# A nanobody against SdhE, change by change

The surface this nanobody covers on SdhE, an FAD assembly factor from Pseudomonadota, consists of helices and their neighbouring loops. It mixes exposed hydrophobic side chains with polar and charged ones.

Target sequence: MEEKAQKLLWRCRRGTKELDILMMTFLENHYRDAEPALKQAFEDMLDMQDPELYALVTGMQESHDHHINKVIEFMRT

Starting nanobody: EVQLVESGGGLVQPGGSLRLSCAASDYTIIFEYMGWYRQAPGKGREFVAAILDNMQTAYADSVKGRFTISRDNSKNTVYLQMNSLRAEDTAVYYCAADLDVFTRDNYWGQGTQVTVSS

Structure prediction before any mutation:
């Protein structure tokens, strides 16, 4: 778990500081206890291009994936 | 208080080109996100292209290789260069912007018509 979390932490560094903060905060506060589908959704979001992720987080675009939407809800807390 | 104003739409033949512009009315504000969406008659609004203030871009698959988004922060303006236009590109094109990821203050323009017709 610590090795996977450390590897995911490296992937959170995308060069968009505000997005980096949101992704790292979820990793630190919610990822460990998340159900497997929620963990996978977070990892899928790490593979998105920054403008796409930005649009989802801000509500400019909506996802059809229930678990991505749950990750976004947790980022608001 | 802030308005987005699109321009550059029009009628063009298939294979032609158009360049859309969108300027923000308040040039003291720099948007983190600027982009373009489009809506054809009878269809939902769809994503076209976006650019962040760090110049990272994203494109819809249907426009990759034909459209190029760019921005000029000194003019608070985003551009969409549309080449190799097809009838399926016919739509109202909307400028979109967001100030920052934490406030989630989405802005939309009124739209500019692009028509691709023989």
């Amino acid at each position: 778990m610590e090795e996977k979390a450390q590897k995911l932490l490296w992937r959170c560094r995308r060069g968009t500081k505000e997005l980096d903060i949101l992704m790292m905060t979820f990793l630190e506060n919610h990822y460990r206890d998340a159900e497997p589908a929620l963990k996978q959704a977070f990892e899928d979001m790490l593979d998105m291009q920054d403008p796409e992720l930005y649009a989802l987080v801000t509500g400019m675009q909506e996802s059809h994936d229930h678990h991505i939407n749950k990750v976004i809800e947790f980022m608001r807390t | 208080e802030v308005q987005l104003v699109e321009s550059g739409g029009g009628l063009v033949q298939p294979g032609g080109s158009l360049r859309l512009s969108c300027a923000a009315s308040d040039y003291t504000i720099i948007f983190e996100y600027m982009g373009w969406y489009r809506q054809a008659p009878g269809k939902g609004r769809e994503f076209v292209a976006a650019i962040l203030d760090n110049m990272q871009t994203a494109y819809a698959d249907s426009v990759k290789g034909r459209f190029t988004i760019s921005r000029d922060n000194s003019k608070n303006t985003v551009y969409l260069q549309m080449n190799s236009l097809r009838a399926e590109d016919t739509a109202v094109y909307y400028c979109a912007a967001d100030l920052d990821v934490f406030t989630r203050d989405n802005y939309w323009g009124q739209g500019t018509q692009v028509t691709v017709s023989s």

Every structure and effect here is computed, by comparing predicted interfaces, and none is measured. Residues are numbered sequentially along each chain, without an antibody numbering scheme. Each trial changes the binder and is compared with the reference, the best design so far, which at first is the starting nanobody.

## E to P at position 32, N to Y at 54, L to F at 99

Is this variant affinity-enhancing, affinity-reducing or neutral?

It is predicted to be strongly affinity-reducing. In the reference, binder E32 hydrogen-bonds to target Y54, binder N54 hydrogen-bonds to target T16, and binder L99 only grazes the target. Proline cannot replace the glutamate's bond, and tyrosine may crowd the T16 loop, but the variant has no reliable pose in which to check.

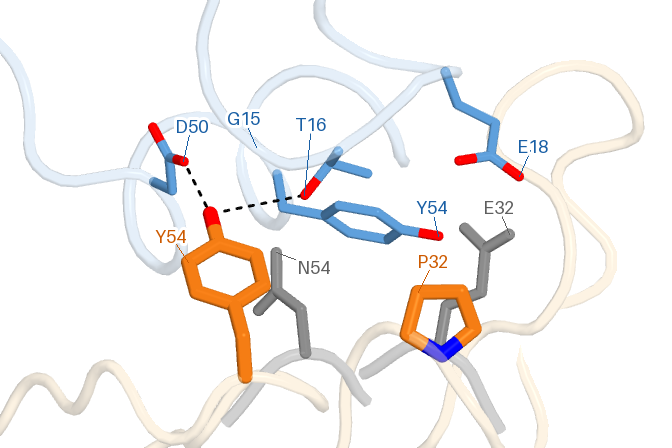
N to Y at position 54 and E to P at 32 near target T16, E18 and Y54, with old side chains gray, new ones orange and target residues blue. In every panel, a dashed line is a polar contact in that particular model; the discussion ignores those that don't recur across predictions.

## Y to M at position 33, L to Y at 99, N to F at 106

Are these changes likely to reinforce the interaction?

No, they likely undermine it badly. Binder Y33, in CDR1, lies against target Y54, A55 and M60, and binder N106 also meets M60. Flexible methionine may be a poor substitute for a broad ring, though the new contacts are too uncertain to read.

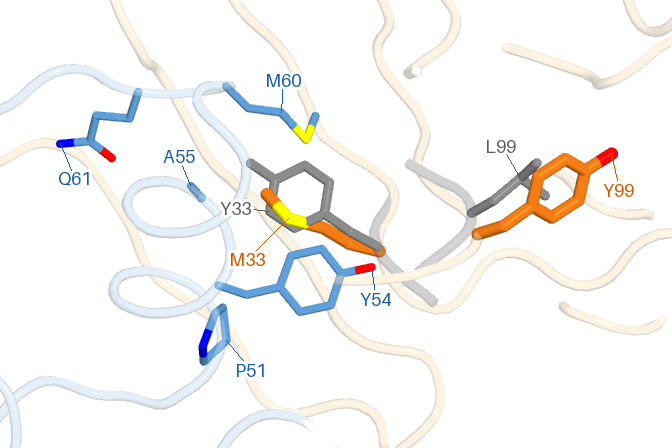
Y to M at position 33 and L to Y at 99, with target Y54, A55 and M60.

## E to M at position 32, D to P at 100, F to W at 102

What would you anticipate for binding?

A large predicted decline. In the reference, the backbone of binder D100 hydrogen-bonds to target Y54, and binder F102 rests on target E18 and L22. Proline and tryptophan could distort this part of CDR3, while methionine gives up the hydrogen bond at 32. No dependable complex emerges.

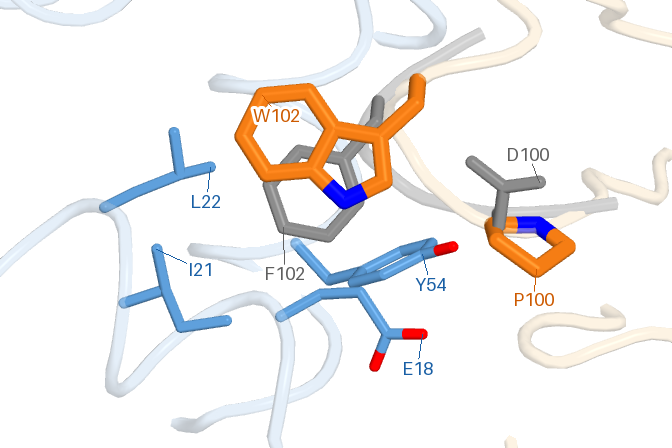
F to W at position 102 and D to P at 100, with target E18, L22 and Y54.

## Y to K at position 33, F to M at 102, R to K at 104

Do these changes impair binding?

Yes, predicted binding is severely impaired. Two contacting rings disappear, as does binder R104, which hydrogen-bonds to the backbone of target V57. Lysine at 33 plausibly suits the largely nonpolar patch around target M60 poorly, but the variant's placement is uncertain.

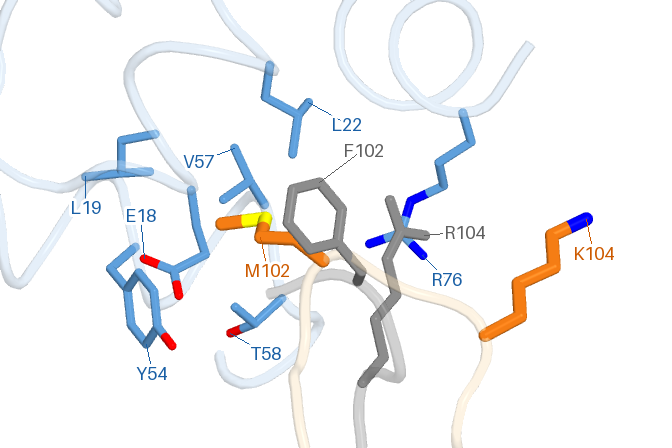
F to M at position 102 and R to K at 104, with target L22, V57 and R76.

## L to I at position 52, A to F at 97, D to K at 98

Would I regret ordering this variant?

Probably, since predicted binding gets much worse. Binder L52 fits against target D50, P51 and Y54, and binder D98 hydrogen-bonds to that same tyrosine. Altered branching at 52, extra bulk at 97 or the longer, positive side chain at 98 could each be responsible. Without a trustworthy pose, they cannot be told apart.

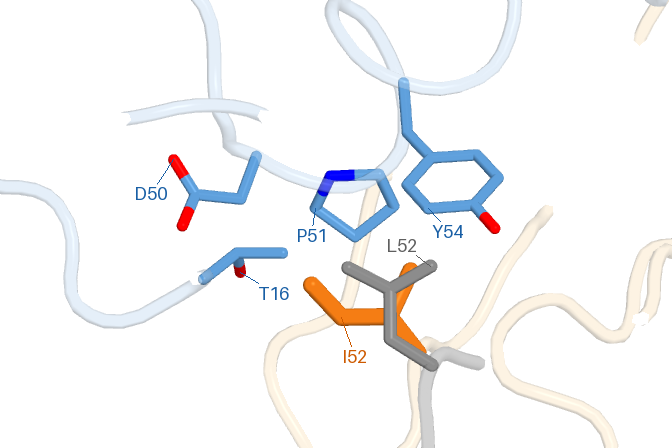
L to I at position 52, with target D50, P51 and Y54.

## Y to T at position 33, D to T at 98, F to L at 102

How would you classify this variant's effect on affinity?

It is predicted to be affinity-reducing, and its docking is uncertain. Threonine is probably too small to span target Y54, A55 and M60 as binder Y33 does, although the changes at 98 and 102 also replace contacting residues.

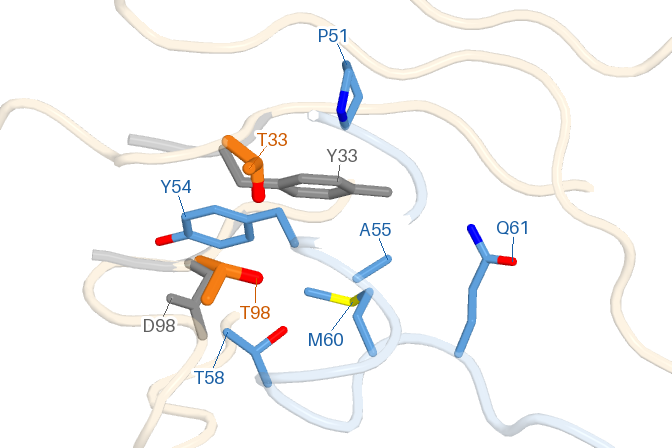
Y to T at position 33 and D to T at 98, laid onto the reference pose near target Y54, T58 and M60.

## D to A at position 98, F to L at 102, R to P at 104

Is the interaction likely to be reinforced here?

No, it is likely left about as it is, and the reference stays. Binder L102 covers target E18 and L22 as phenylalanine does. Positions 98 and 104 lose their hydrogen bonds and CDR2 loses its bonds to target T16, while binder N106 gains one to the backbone of target T58. The lost bonds may be dispensable, or offset by removing the repulsion between binder R104 and target R76.

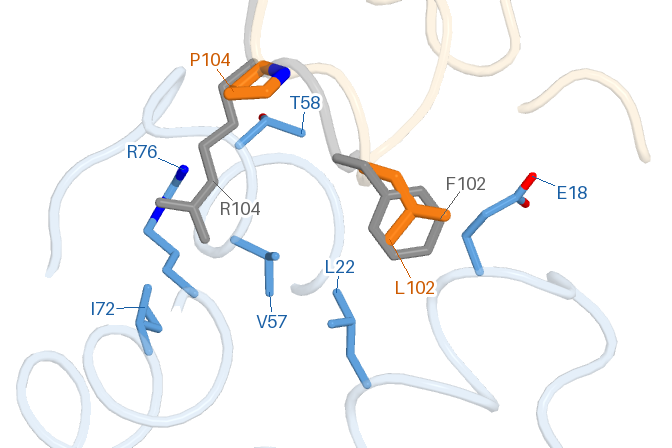
R to P at position 104 and F to L at 102, with target E18, L22 and R76.

## E to V at position 32, D to A at 98, N to L at 106

If you tried these, what outcome would you expect?

A predicted improvement, and this variant becomes the reference. Binder V32 still touches target Y54, without placing a negative charge beside target E18. Binder A98 gives up the hydrogen bond to that tyrosine but stays against target T58, and binder L106 covers both T58 and M60 of the target.

Nonpolar side chains seem to suit this patch, though no single change can take the credit. CDR3 also shifts: binder V101 gains a backbone hydrogen bond to target E18, while binder D100 comes near that like charge and binder F102 loses most of its contact.

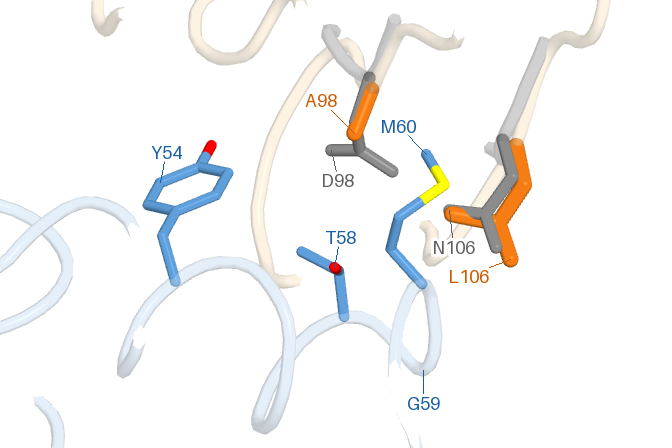
D to A at position 98 and N to L at 106, with target Y54, T58 and M60.

## Q to P at position 56, A to T at 58, R to L at 104

Is binding impaired by this combination?

Yes, heavily, in the prediction. In the reference, binder Q56 hydrogen-bonds to target T16 and D50, binder A58 sits against target P51, and binder R104 leans on target R76. Threonine may be too large beside P51, but no convincing pose is available to single out a cause.

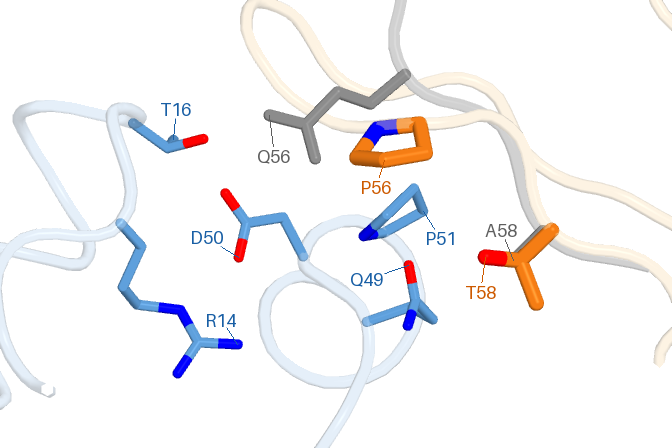
Q to P at position 56 and A to T at 58, laid onto the reference pose near target T16, D50 and P51.

## V to E at position 32, M to G at 55, R to L at 104, L to N at 106

Is this an order I would regret?

Probably, as predicted binding gets worse. Binder E32 regains its hydrogen bond to target Y54, along with its closeness to negative E18. Binder N106 bonds to the backbone of target T58, L104 lies against target T58 and R76, and position 55 makes no steady contact either way. The two reversions may undo the earlier gain, and binder N54 also loses its bond to target T16.

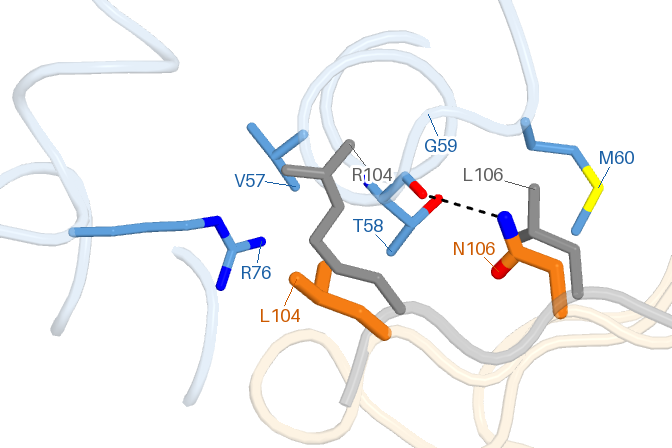
L to N at position 106 and R to L at 104, with target T58, M60 and R76.

## A to S at position 58, R to T at 104, L to E at 106

Does this variant enhance affinity, reduce it or leave it alone?

It reduces predicted affinity sharply. Binder S58 adds a hydrogen bond to target Q49, but T104 hardly reaches the target, and both E106 and A98 of the binder lose their packing on target T58. Burying a charge against target M60 may cost more than the new bond returns.

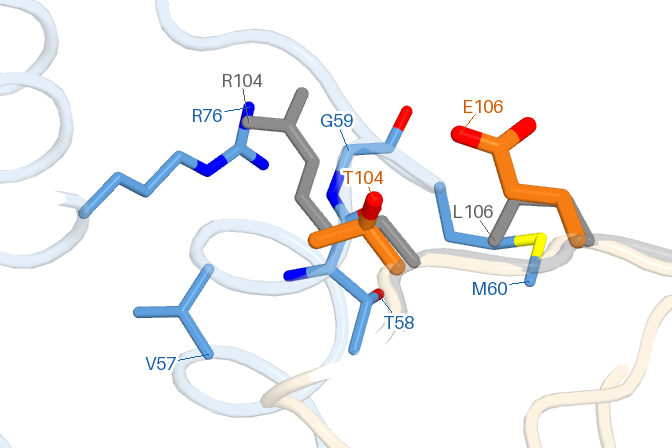
L to E at position 106 and R to T at 104, with target T58, M60 and R76.

## Y to L at position 33, T to E at 57, A to F at 58, R to Y at 104

Are these likely to strengthen the interaction?

No, they likely weaken it greatly, and the binder finds no settled position. The ring at 33 is removed again, while a large ring replaces binder A58 against target P51. Either could spoil the fit, and the changes at 57 and 104 cannot be cleared.

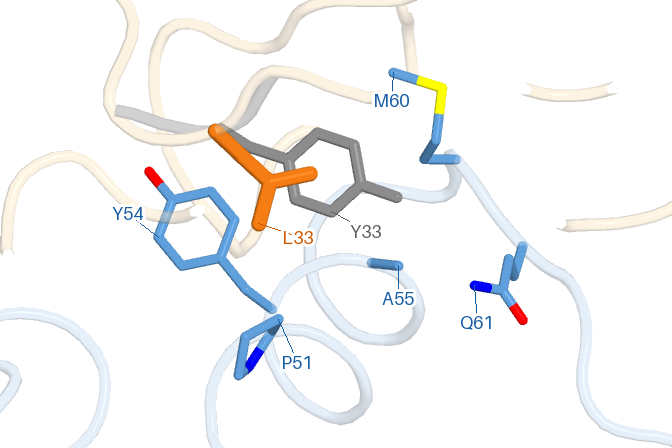
Y to L at position 33, laid onto the reference pose near target Y54, A55 and M60.

## N to Q at position 54, A to F at 58, R to K at 104, Y to W at 107

What should I anticipate from this set?

A steep predicted decline, with no credible pose. Glutamine lengthens the side chain that bonds to target T16, lysine keeps a positive charge by target R76, and binder position 107 only brushes target M60 in the reference. Phenylalanine at 58 recurs, which hints at limited room beside target P51.

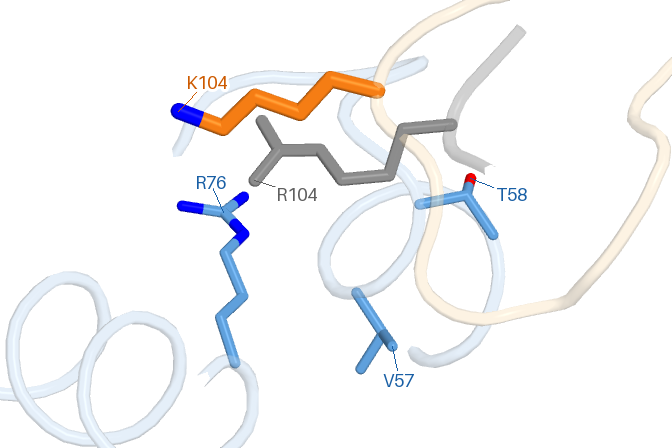
R to K at position 104, with target V57, T58 and R76.

## V to L at position 32, L to M at 52, T to V at 57, L to I at 106

Do these substitutions hurt binding?

Yes, predicted binding suffers greatly. The swaps are chemically mild, but binder V32 and L52 both touch target Y54, and binder L106 covers target T58 and M60. Exact shape may matter here. The modelled complex is unreliable, so contacts cannot explain the loss.

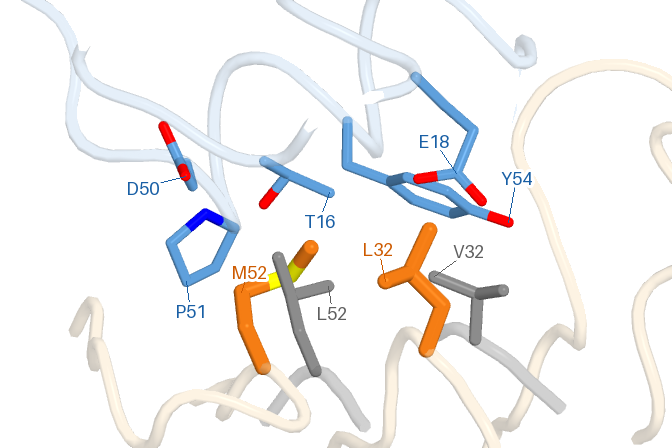
L to M at position 52 and V to L at 32, with target D50, P51 and Y54.

## N to H at position 54, M to G at 55, Q to P at 56, F to Y at 102

Would I be sorry to have ordered this one?

No, predicted binding improves, and this becomes the reference. Binder H54 keeps the hydrogen bond to target T16, packs against it, and bonds to the backbone of target G15. Binder P56 gives up glutamine's hydrogen bonds but stays against target P51. Positions 55 and 102 have little or no contact, before or after.

Glycine and proline may together shape the CDR2 turn to present the histidine. Each appears separately in an earlier variant that fares worse, so context seems to matter.

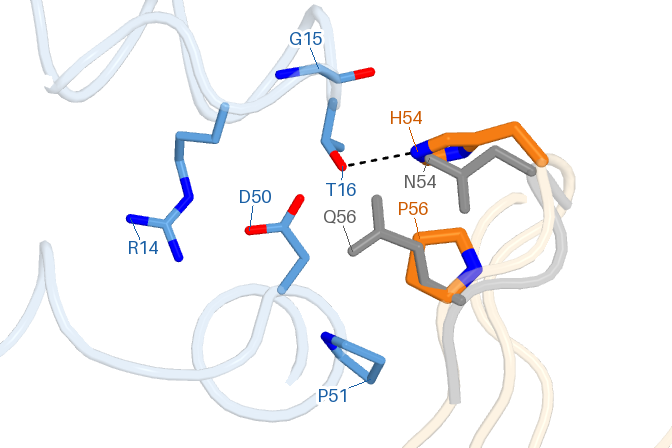
Q to P at position 56 and N to H at 54, with target G15, T16 and P51.

## V to E at position 32, H to N at 54, R to L at 104

Which class fits this variant: enhancing, reducing or neutral?

Reducing, by prediction. Binder N54 keeps the hydrogen bonds to target G15 and T16 but lacks the ring's packing, so the G15 bond does not require histidine. Binder E32 again sits near target E18, L104 makes only glancing contact, and A98 slips off target T58. Lost packing and renewed repulsion are both plausible causes.

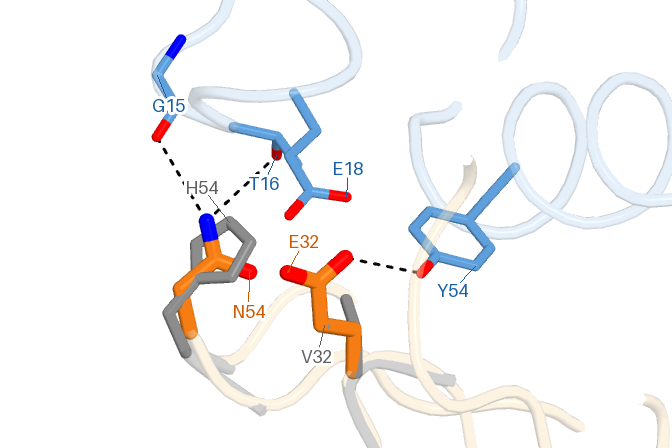
V to E at position 32 and H to N at 54, with target G15, T16, E18 and Y54.

## V to W at position 32, H to S at 54, T to V at 57

Is a firmer interaction likely with these changes?

No, a far weaker one is predicted, with the pose in doubt. Tryptophan may overfill the place of binder V32 beside target Y54, and serine offers less surface to target T16 than histidine. Binder T57 barely meets the target in the reference.

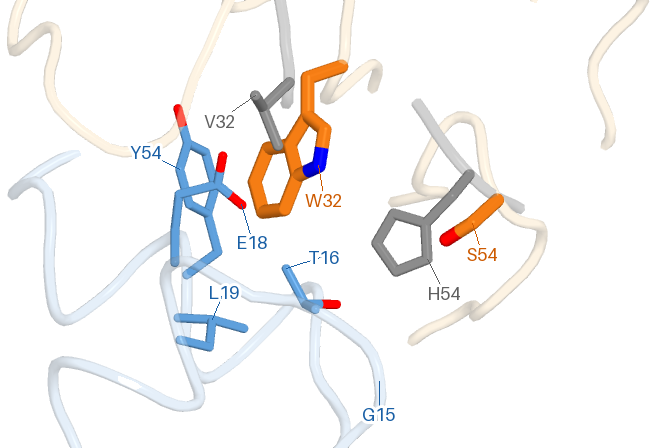
V to W at position 32 and H to S at 54, with target T16, E18 and Y54.

## A to G at position 97, L to V at 99, L to F at 106

What outcome would you anticipate here?

A predicted decline. Binder F106 lies on target M60 as leucine does, G97 loses a faint contact with it, and V99 still only skims target Y54. Binder A98 leaves target T58, although other contacts form elsewhere. Glycine may loosen CDR3, but the contacts give no clear explanation.

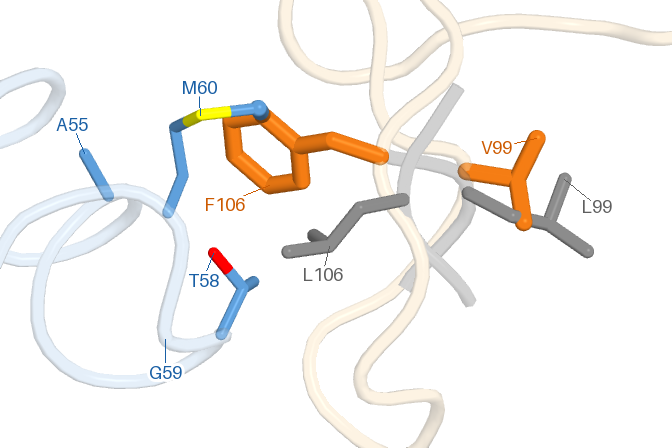
L to F at position 106 and L to V at 99, with target T58 and M60.

## The final design

The best design is the last reference, which carries V32, H54, G55, P56, A98, Y102 and L106. It is predicted to bind far better than the starting nanobody, with moderate confidence in its interface.

Final sequence: EVQLVESGGGLVQPGGSLRLSCAASDYTIIFVYMGWYRQAPGKGREFVAAILDHGPTAYADSVKGRFTISRDNSKNTVYLQMNSLRAEDTAVYYCAAALDVYTRDLYWGQGTQVTVSS

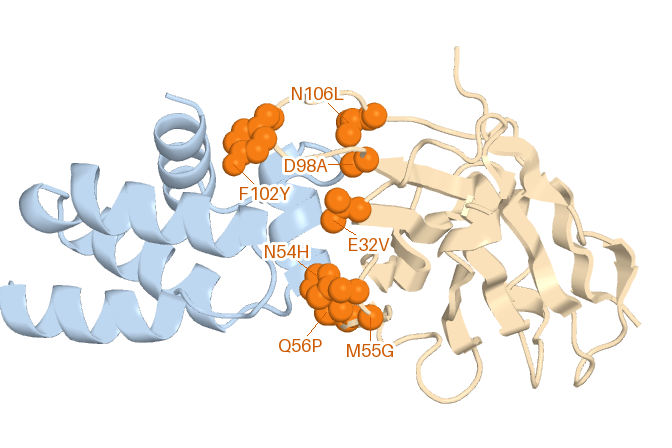
The final complex, with the target pale blue, the binder pale orange and side chains that differ from the start as orange spheres.

## What SdhE wants from a binder

The predictions favor close, largely nonpolar coverage of target P51, Y54, T58 and M60. On the binder, that means tyrosine at 33, leucine at 52 and 106, valine at 32, proline at 56, and alanine at 58 and 98. At the polar edge, histidine at 54 offers both packing and hydrogen bonds to the target's G15–T16 loop. Binder V101 reaches across target E18, L22, Y54 and V57, while Y37, F47, A96 and W108 cover target M60 or Q61; these residues are never varied.

The predictions disfavor variants that replace binder Y33 or L52, enlarge A58, restore glutamate at 32 or put a charge at 106. Like charges remain between binder D100 and target E18, and between binder R104 and target R76, yet no variant that removes either comes out ahead. Because the changes always come in groups, each single-position preference is an inference.